Mutating a nanobody against a heavy metal-binding domain-containing protein

Target, a heavy metal-binding domain-containing protein from Pseudomonadota (possibly one domain of it): MDKVLFTTENLPEGLIVKEVFGMIQVTGTVEVSNKGVIRGLLERKRNEYQEVIDSFVNSAPSEANAILGVQISTSSQQFSNGTFLYITYIGTPATIENVQA

Starting nanobody, numbered sequentially along the chain: QVQLQESGGGLVQAGGSLRLSCAASGTIDGIITMGWYRQAPGKERELVASILVDGTTDYADSVKGRFTISRDNAKNTVYLQMNSLKPEDTAVYYCAVEVLFVSPSDPYKPYWGQGTQVTVSS

The predicted pose of the binder on its target:
Amino acid sequence: MDKVLFTTENLPEGLIVKEVFGMIQVTGTVEVSNKGVIRGLLERKRNEYQEVIDSFVNSAPSEANAILGVQISTSSQQFSNGTFLYITYIGTPATIENVQA
Amino acid sequence: QVQLQESGGGLVQAGGSLRLSCAASGTIDGIITMGWYRQAPGKERELVASILVDGTTDYADSVKGRFTISRDNAKNTVYLQMNSLKPEDTAVYYCAVEVLFVSPSDPYKPYWGQGTQVTVSS
């Protein structure tokens, strides 16, 4: 389901919150190369990053048409077999509607 | 939209030092990786140094011990301290960053700076 993501706590004018659901949080892992994370940046495959945000959106209730206050938290850890990025999306799913609609 | 502002390049004699800076601005939901590449005429662009969000660094062998990368996450800025410069370090240096967004249609973009010339004379 398509949902609109907002990085702010307040909605733009013309939109109101009809219902709020429980906060959701999804953490994904992306392996980076052990020879320079940004090597070949122009050709880096984006599928791994897309999978994280898709999993986040899909964890929201189907009734929600929005997720509010979305934040990204990132960290990394270096292991003997590679370096891994941990990407967390956090937000509050909601139903929003137009005030004049 | 993200903009990168590079500074600190120029002409320096061999053995000298320069410090490059690159600040990222605009609508930024998250920066993962910052770093520096360089390209000399007729050569492929090569990684010089990179730094992850947790401070993990990687360096090209040719600059280890002479160059130090650092980042200031509060300012979204990456620095490259270049010491003991050699004529072989002459190149255009490009800042590069990887940015995440809260956009399901386009959650990731790499950005490149316009480049800054570093020239090391004998």

All structures and binding effects described here were predicted by computation, and none was measured.

Variant 1. Tyr108Phe removed the hydroxyl from a CDR3 ring that lay against the target's helical residues Arg46 and Tyr49. It scored far below the parent, the starting design. No reliable binding pose emerged. The hydroxyl may have mattered in this setting, but it had no identified hydrogen bond, so the contacts did not explain the drop.

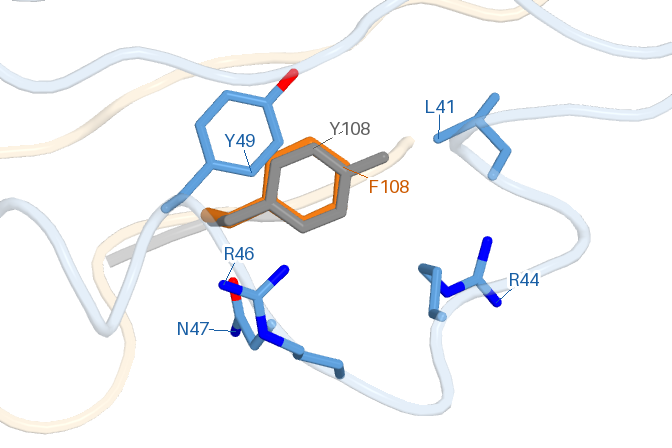
Tyr108Phe near target Arg46 and Tyr49, with the old side chain in gray, the new one in orange and target residues in blue. Throughout, dashed lines are the polar contacts of just the one model drawn; a bond that most other predictions lack is treated as absent in the text.

Variant 2. Thr56Ile changed a CDR2 residue that only grazed the target's strand at Ser76 and Gln78. The variant scored above the parent and replaced it. Ile56 rested on target Ser76, Gln77, Gln78 and Thr83, and nearby binder Asp54 gained a hydrogen bond to the Ser76 backbone. The larger, nonpolar side chain probably covered the carbon portions of these polar residues better than threonine had.

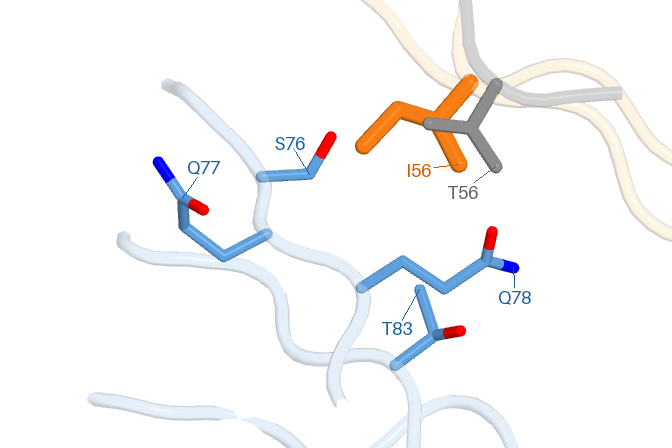
Thr56Ile with target Ser76, Gln77, Gln78 and Thr83.

Variant 3. Ser105Leu was made in CDR3, where the serine had only marginal contact with target Gln50. It scored level with the parent and was not kept. Leucine hardly reached Gln50 either, which suggested that this side chain had little target surface to bury.

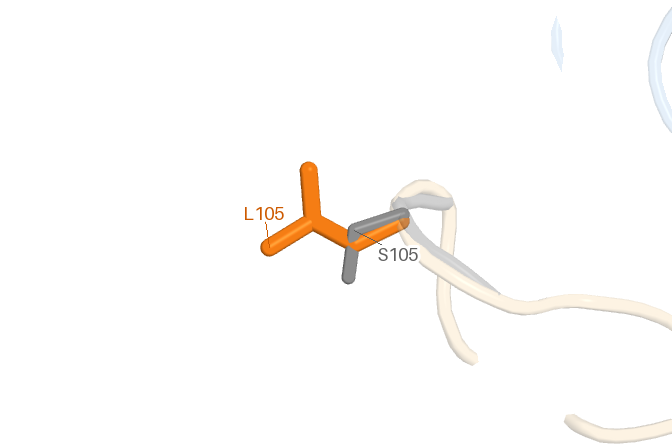
Ser105Leu, with no target residue near enough to be drawn.

Variant 4. Tyr108Asp put a short, acidic side chain in place of the CDR3 ring resting on target Arg46 and Tyr49. This scored far below the parent. The complex could not be modelled with confidence. Although aspartate can pair with arginine, its charge apparently could not make up for the broad surface of a ring.

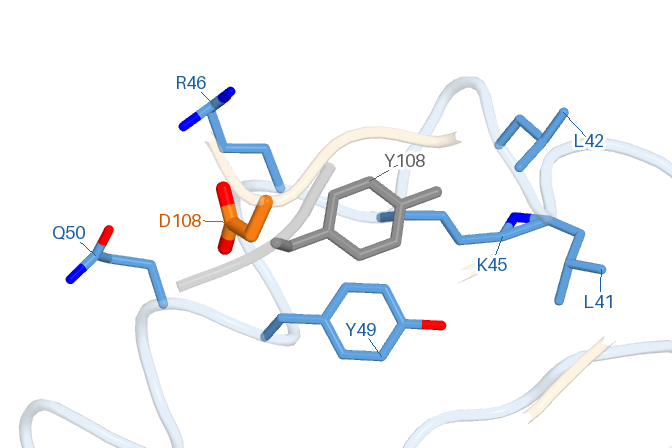
Tyr108Asp laid onto the parent's pose, with target Leu42, Lys45, Arg46 and Tyr49.

Variant 5. Gly30Arg added a long side chain at a CDR1 position that had no lasting contact with the target. Scoring above the parent, it was carried forward. Arg30 lay along the target's strand residues Ile72 and Thr74 and hydrogen-bonded to the Ile72 backbone, while binder Thr33 picked up target Leu41. The gain likely came from reaching surface that glycine had left uncovered.

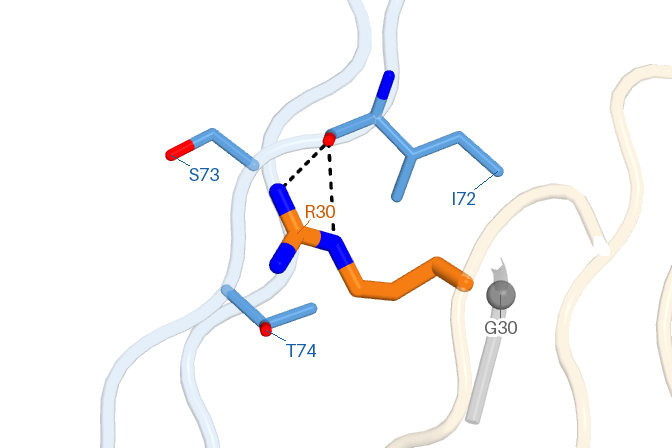
Gly30Arg beside target Ile72, Ser73 and Thr74.

Variant 6. Pro104Val altered a CDR3 residue that touched target Leu5 and Ile53 and made a backbone hydrogen bond to Gln50. The variant scored about even with the parent, which stayed. Valine kept Leu5 and the hydrogen bond but lost Ile53. A compact nonpolar residue seemed sufficient, with or without the proline ring.

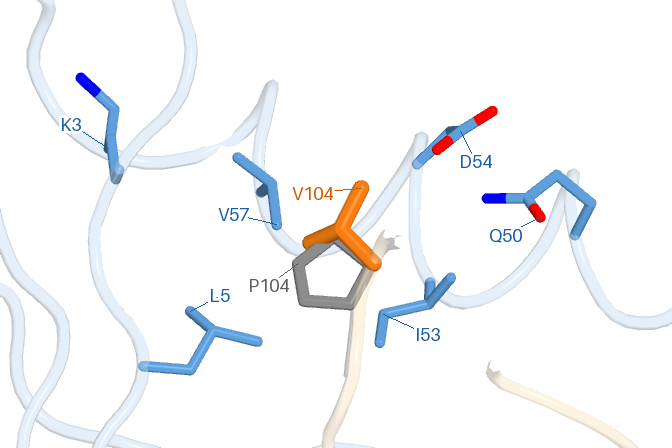
Pro104Val with target Leu5, Gln50 and Ile53.

Variant 7. Ala96Tyr + Leu100Val + Ser105Met + Tyr108Phe changed several parts of CDR3 at once. On the target, Ala96 had touched Leu41 and Leu42, and Leu100 had sat against Tyr49, Ile72 and Ile87. Ser105 had brushed Gln50, and Tyr108 had covered Arg46 and Tyr49. The combination scored above the parent and took its place.

Phe108 now spread across target Leu42, Lys45, Arg46 and Tyr49, and binder Glu98 formed a salt bridge with Lys45. Val100 kept Tyr49 and Ile87 but let go of Ile72, while Tyr96 and Met105 made only glancing contacts. Closer seating against the target helix was a plausible cause, though no single mutation could be credited. Tyr108Phe had scored far lower on its own in the starting design, so its effect evidently depended on the rest of the binder.

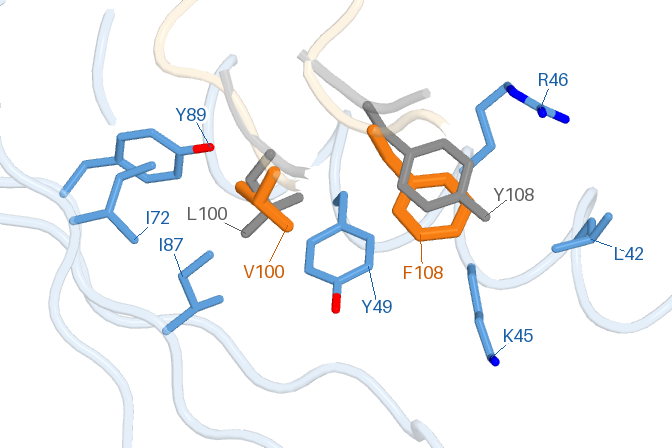
Tyr108Phe and Leu100Val with target Leu42, Lys45, Arg46, Tyr49, Ile72 and Ile87.

Variant 8. Ser50Gln lengthened a CDR2 residue that just reached the target's loop at Asn34. It scored below the parent and was dropped. Gln50 of the binder hydrogen-bonded to target Asn34 and the Val32 backbone, and further hydrogen bonds appeared elsewhere. These contacts did not account for the loss, although burying polar groups can cost more in displaced water than their new bonds return.

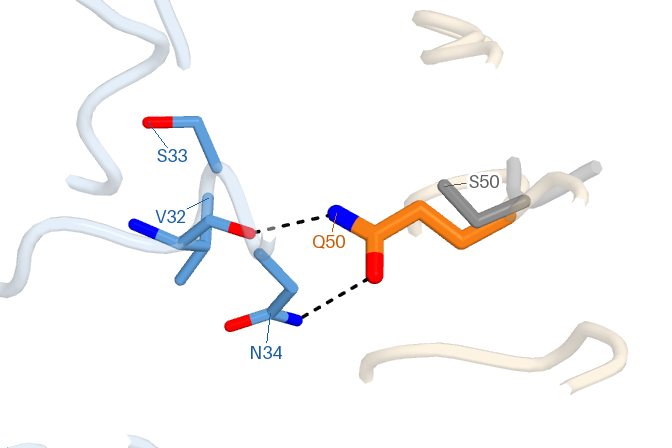
Ser50Gln with target Val32, Ser33 and Asn34.

Variant 9. Ile56Arg placed a long, charged side chain in CDR2, where isoleucine rested on target Ser76 and Gln78. The result scored far below the parent. The nanobody shifted on the target, with Arg56 contacting Gly82 and hydrogen-bonding to Asn34 and the Phe79 backbone. Binder Asp54 lost its hydrogen bonds to Ser76. Arginine probably did not fit the site that isoleucine had covered, and its new contacts seemed a poor exchange.

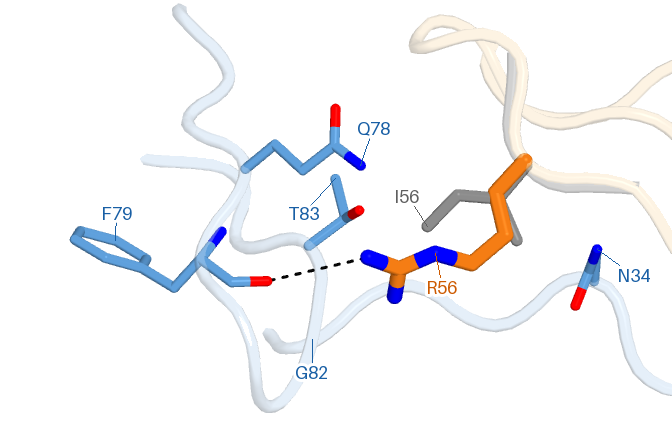
Ile56Arg, with the parent laid onto the variant's pose, near target Asn34, Gln78, Phe79 and Gly82.

Variant 10. Phe108Asp replaced the CDR3 ring that spanned target Leu42, Lys45, Arg46 and Tyr49. Against the parent it scored far lower. Asp108 held no stable contact despite the basic residues on that helix, and distant contacts of binder Arg30 and Asp54 were lost too. As in variant 4, the ring appeared to support the wider interface in a way a carboxylate could not.

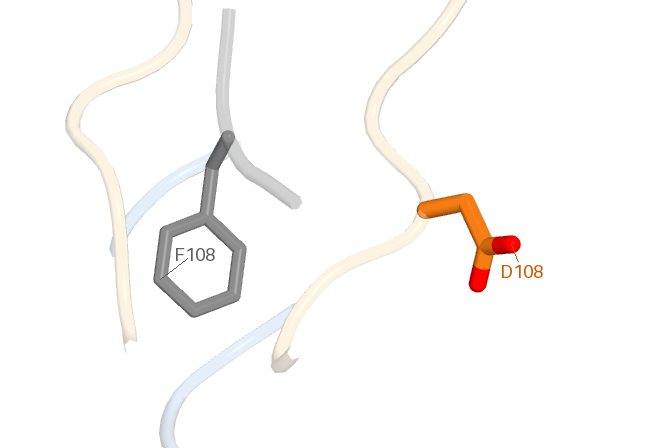
Phe108Asp, with the parent laid onto the variant's pose and no target residue near enough to be drawn.

Variant 11. Phe108His set a smaller, more polar ring against the same target patch of Leu42, Lys45, Arg46 and Tyr49. It scored below the parent, though less severely than aspartate had. His108 retained only Tyr49. Histidine was probably too small and polar to cover the leucine and the carbon stems of lysine and arginine.

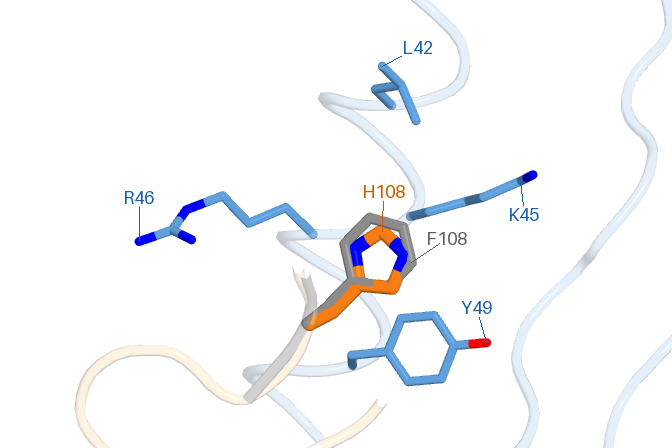
Phe108His with target Leu42, Lys45, Arg46 and Tyr49.

Variant 12. Arg30Val shortened the CDR1 residue that, in the current parent, touched target Ile72 and hydrogen-bonded to Thr74. The two designs scored about the same, and arginine was retained. Val30 kept the Ile72 contact without the hydrogen bond. Arginine's earlier advantage over glycine therefore probably owed more to covering Ile72 than to its charged tip.

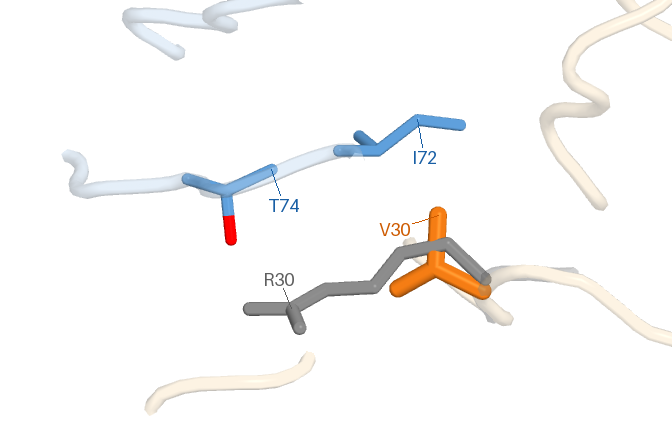
Arg30Val with target Ile72 and Thr74.

Variant 13. Val100Tyr + Val102Met + Pro107Met + Phe108Asp rebuilt much of the CDR3 contact surface. Val100 had touched target Tyr49 and Ile87; Val102, target Thr7, Val70 and Ile72; Pro107, target Gln50 and Ile53; and Phe108, the helix from Leu42 to Tyr49. This set scored far below the parent. It yielded no trustworthy pose. Phe108Asp alone had already caused a large drop, so the other mutations could not be judged.

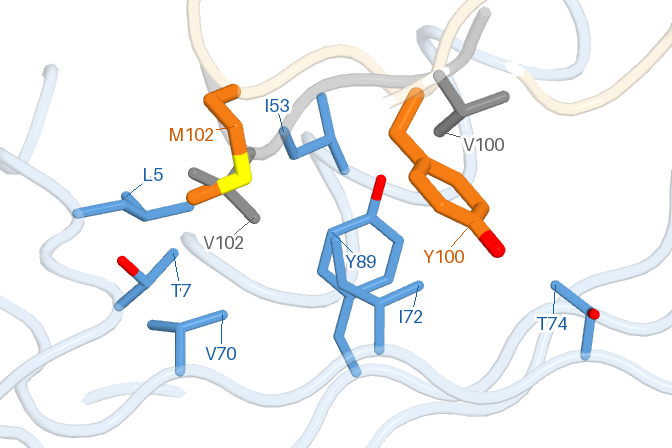
Val102Met and Val100Tyr with target Thr7, Val70, Ile72 and Tyr89.

Variant 14. Arg30Pro introduced a rigid ring into CDR1, where arginine contacted target Ile72 and Thr74. The variant scored far below the parent. Its placement on the target was uncertain. Since valine had been tolerated and glycine had allowed a bound pose, the likely cause was proline's restriction of the loop backbone, more than the loss of arginine.

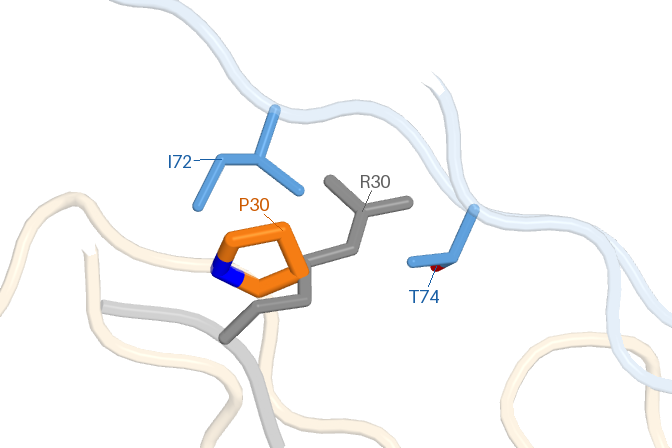
Arg30Pro with target Ile72 and Thr74.

Variant 15. Pro107His changed a CDR3 residue seated on the target helix at Gln50 and Ile53. It scored below the parent. His107 kept both contacts, added Tyr49 and hydrogen-bonded to Gln50. Elsewhere in the loop, however, Val100 lost target Ile87, Phe101 lost its backbone hydrogen bond to Tyr89, and Pro104 lost Ile53. The local gain seemed to come at the expense of the loop's overall fit.

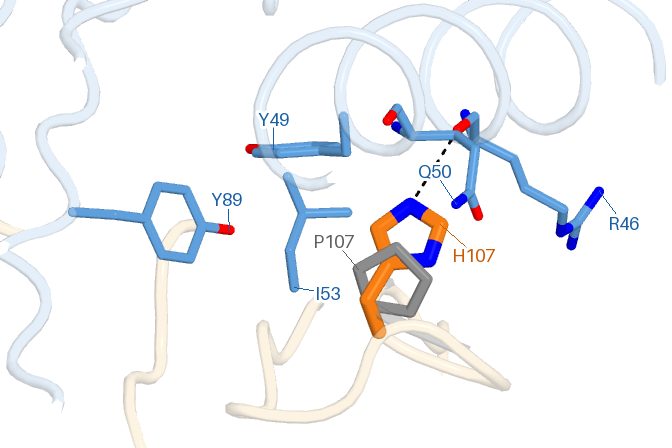
Pro107His with target Tyr49, Gln50, Ile53 and Tyr89.

Variant 16. Val102Ile added a carbon to the CDR3 side chain nestled among target Thr7, Val70 and Ile72. Scoring on a par with the parent, it was not adopted. Ile102 kept Val70 and Ile72 and traded Thr7 for Leu5 and Gln71. This largely nonpolar site appeared to accept either branched residue.

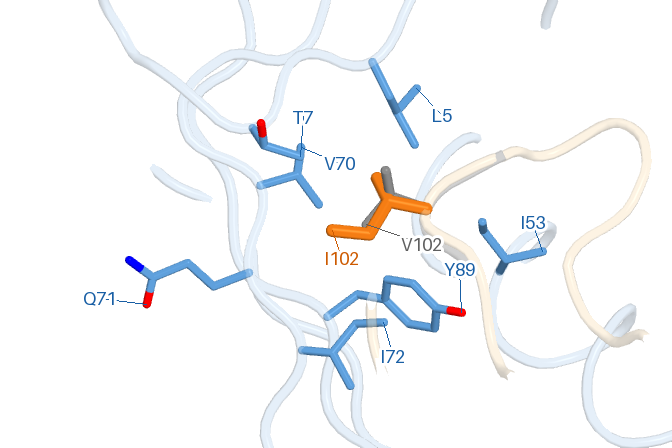
Val102Ile with target Leu5, Thr7, Val70, Gln71 and Ile72.

Variant 17. Phe101Pro altered a CDR3 residue whose contact was a backbone hydrogen bond to Tyr89 on a target strand. It scored far below the parent. The bond survived, and Pro101 even touched target Tyr49 and Ile53. But binder Val102 lost Val70, and Arg30 and Asp54 lost hydrogen bonds to Thr74 and the Ser76 backbone, respectively. Proline may have bent the loop and disturbed how the whole nanobody sat.

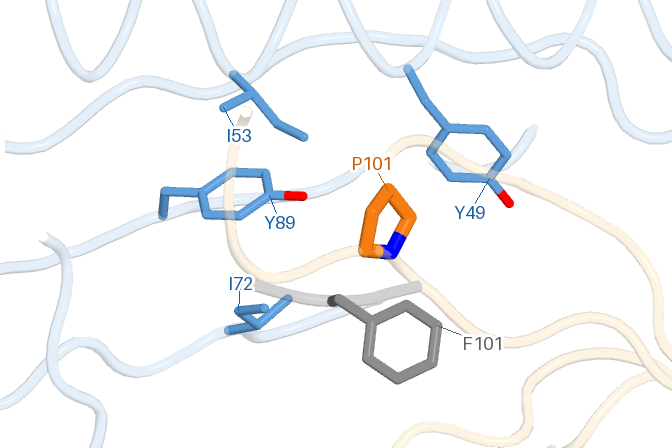
Phe101Pro with target Tyr49, Ile53, Ile72 and Tyr89.

Variant 18. Phe101Tyr added a hydroxyl to the same residue, whose backbone bonded to target Tyr89. It scored neither clearly above nor below the parent, which was retained. Tyr101 kept that bond and made no new contact, as expected if the position acted mainly through its backbone. Binder Asp106 and Phe108 gained a salt bridge and a backbone hydrogen bond, respectively, to target Arg46, without evident benefit.

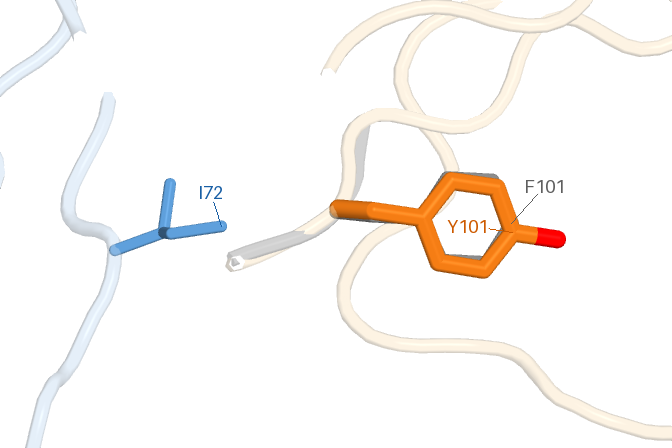
Phe101Tyr near target Ile72.

Variant 19. Asp54Pro + Asp58Trp + Val100Ile + Ser103Ala spanned CDR2 and CDR3. Asp54 had hydrogen-bonded to the side chain and backbone of target Ser76, and Val100 had rested on Tyr49 and Ile87. Asp58 and Ser103 had only skimmed target Lys35 and Ile53, respectively. Together the mutations scored far below the parent. No dependable complex was predicted. Losing the Asp54 bonds while stiffening CDR2 was one plausible cause, but none of these mutations was tested alone.

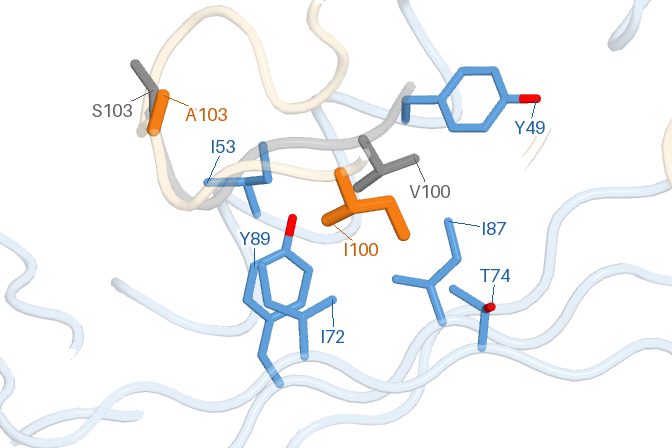
Val100Ile and Ser103Ala with target Tyr49, Ile53, Ile72 and Ile87.

The best design was variant 7, carrying Gly30Arg + Thr56Ile + Ala96Tyr + Leu100Val + Ser105Met + Tyr108Phe. It scored far above the starting nanobody, and its interface was predicted with confidence.

Final sequence: QVQLQESGGGLVQAGGSLRLSCAASGTIDRIITMGWYRQAPGKERELVASILVDGITDYADSVKGRFTISRDNAKNTVYLQMNSLKPEDTAVYYCYVEVVFVSPMDPFKPYWGQGTQVTVSS

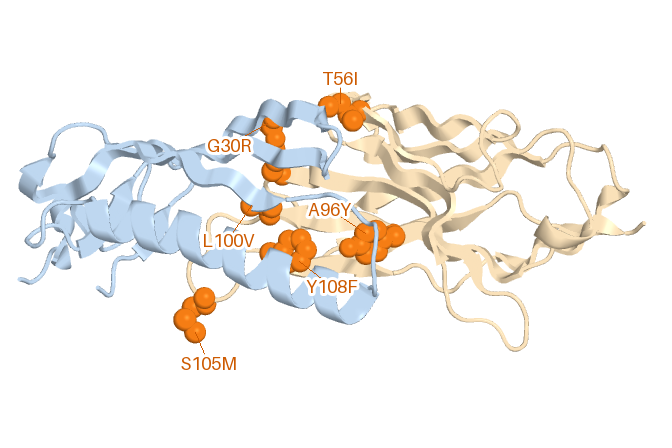
The whole final complex, with the target in pale blue, the binder in pale orange and side chains that differ from the start as orange spheres.

The predictions favored a binder whose CDR3 covered the target's helix and neighboring strands with mostly nonpolar side chains. Binder position 108 needed a large aromatic ring, in the final setting phenylalanine over target Leu42, Lys45, Arg46 and Tyr49, with binder Glu98 pairing with Lys45. Compact nonpolar residues suited the rest of this surface: Val100 on target Tyr49 and Ile87, valine or isoleucine at 102 on Val70 and Ile72, proline or valine at 104 on Leu5, and Pro107 on Gln50 and Ile53. Position 101 bonded through its backbone to target Tyr89 and accepted phenylalanine or tyrosine.

In the other loops, the predictions favored arginine or valine at binder position 30 to cover target Ile72, and Ile56 over Ser76 and Gln78, next to the hydrogen bonds from binder Asp54 to Ser76. They disfavored aspartate or histidine at binder position 108, proline at 30 or 101, arginine at 56, glutamine at 50 and histidine at 107. Extra hydrogen bonds were a poor guide to predicted binding, which tended to be best when a side chain covered more target surface while leaving the existing fit intact.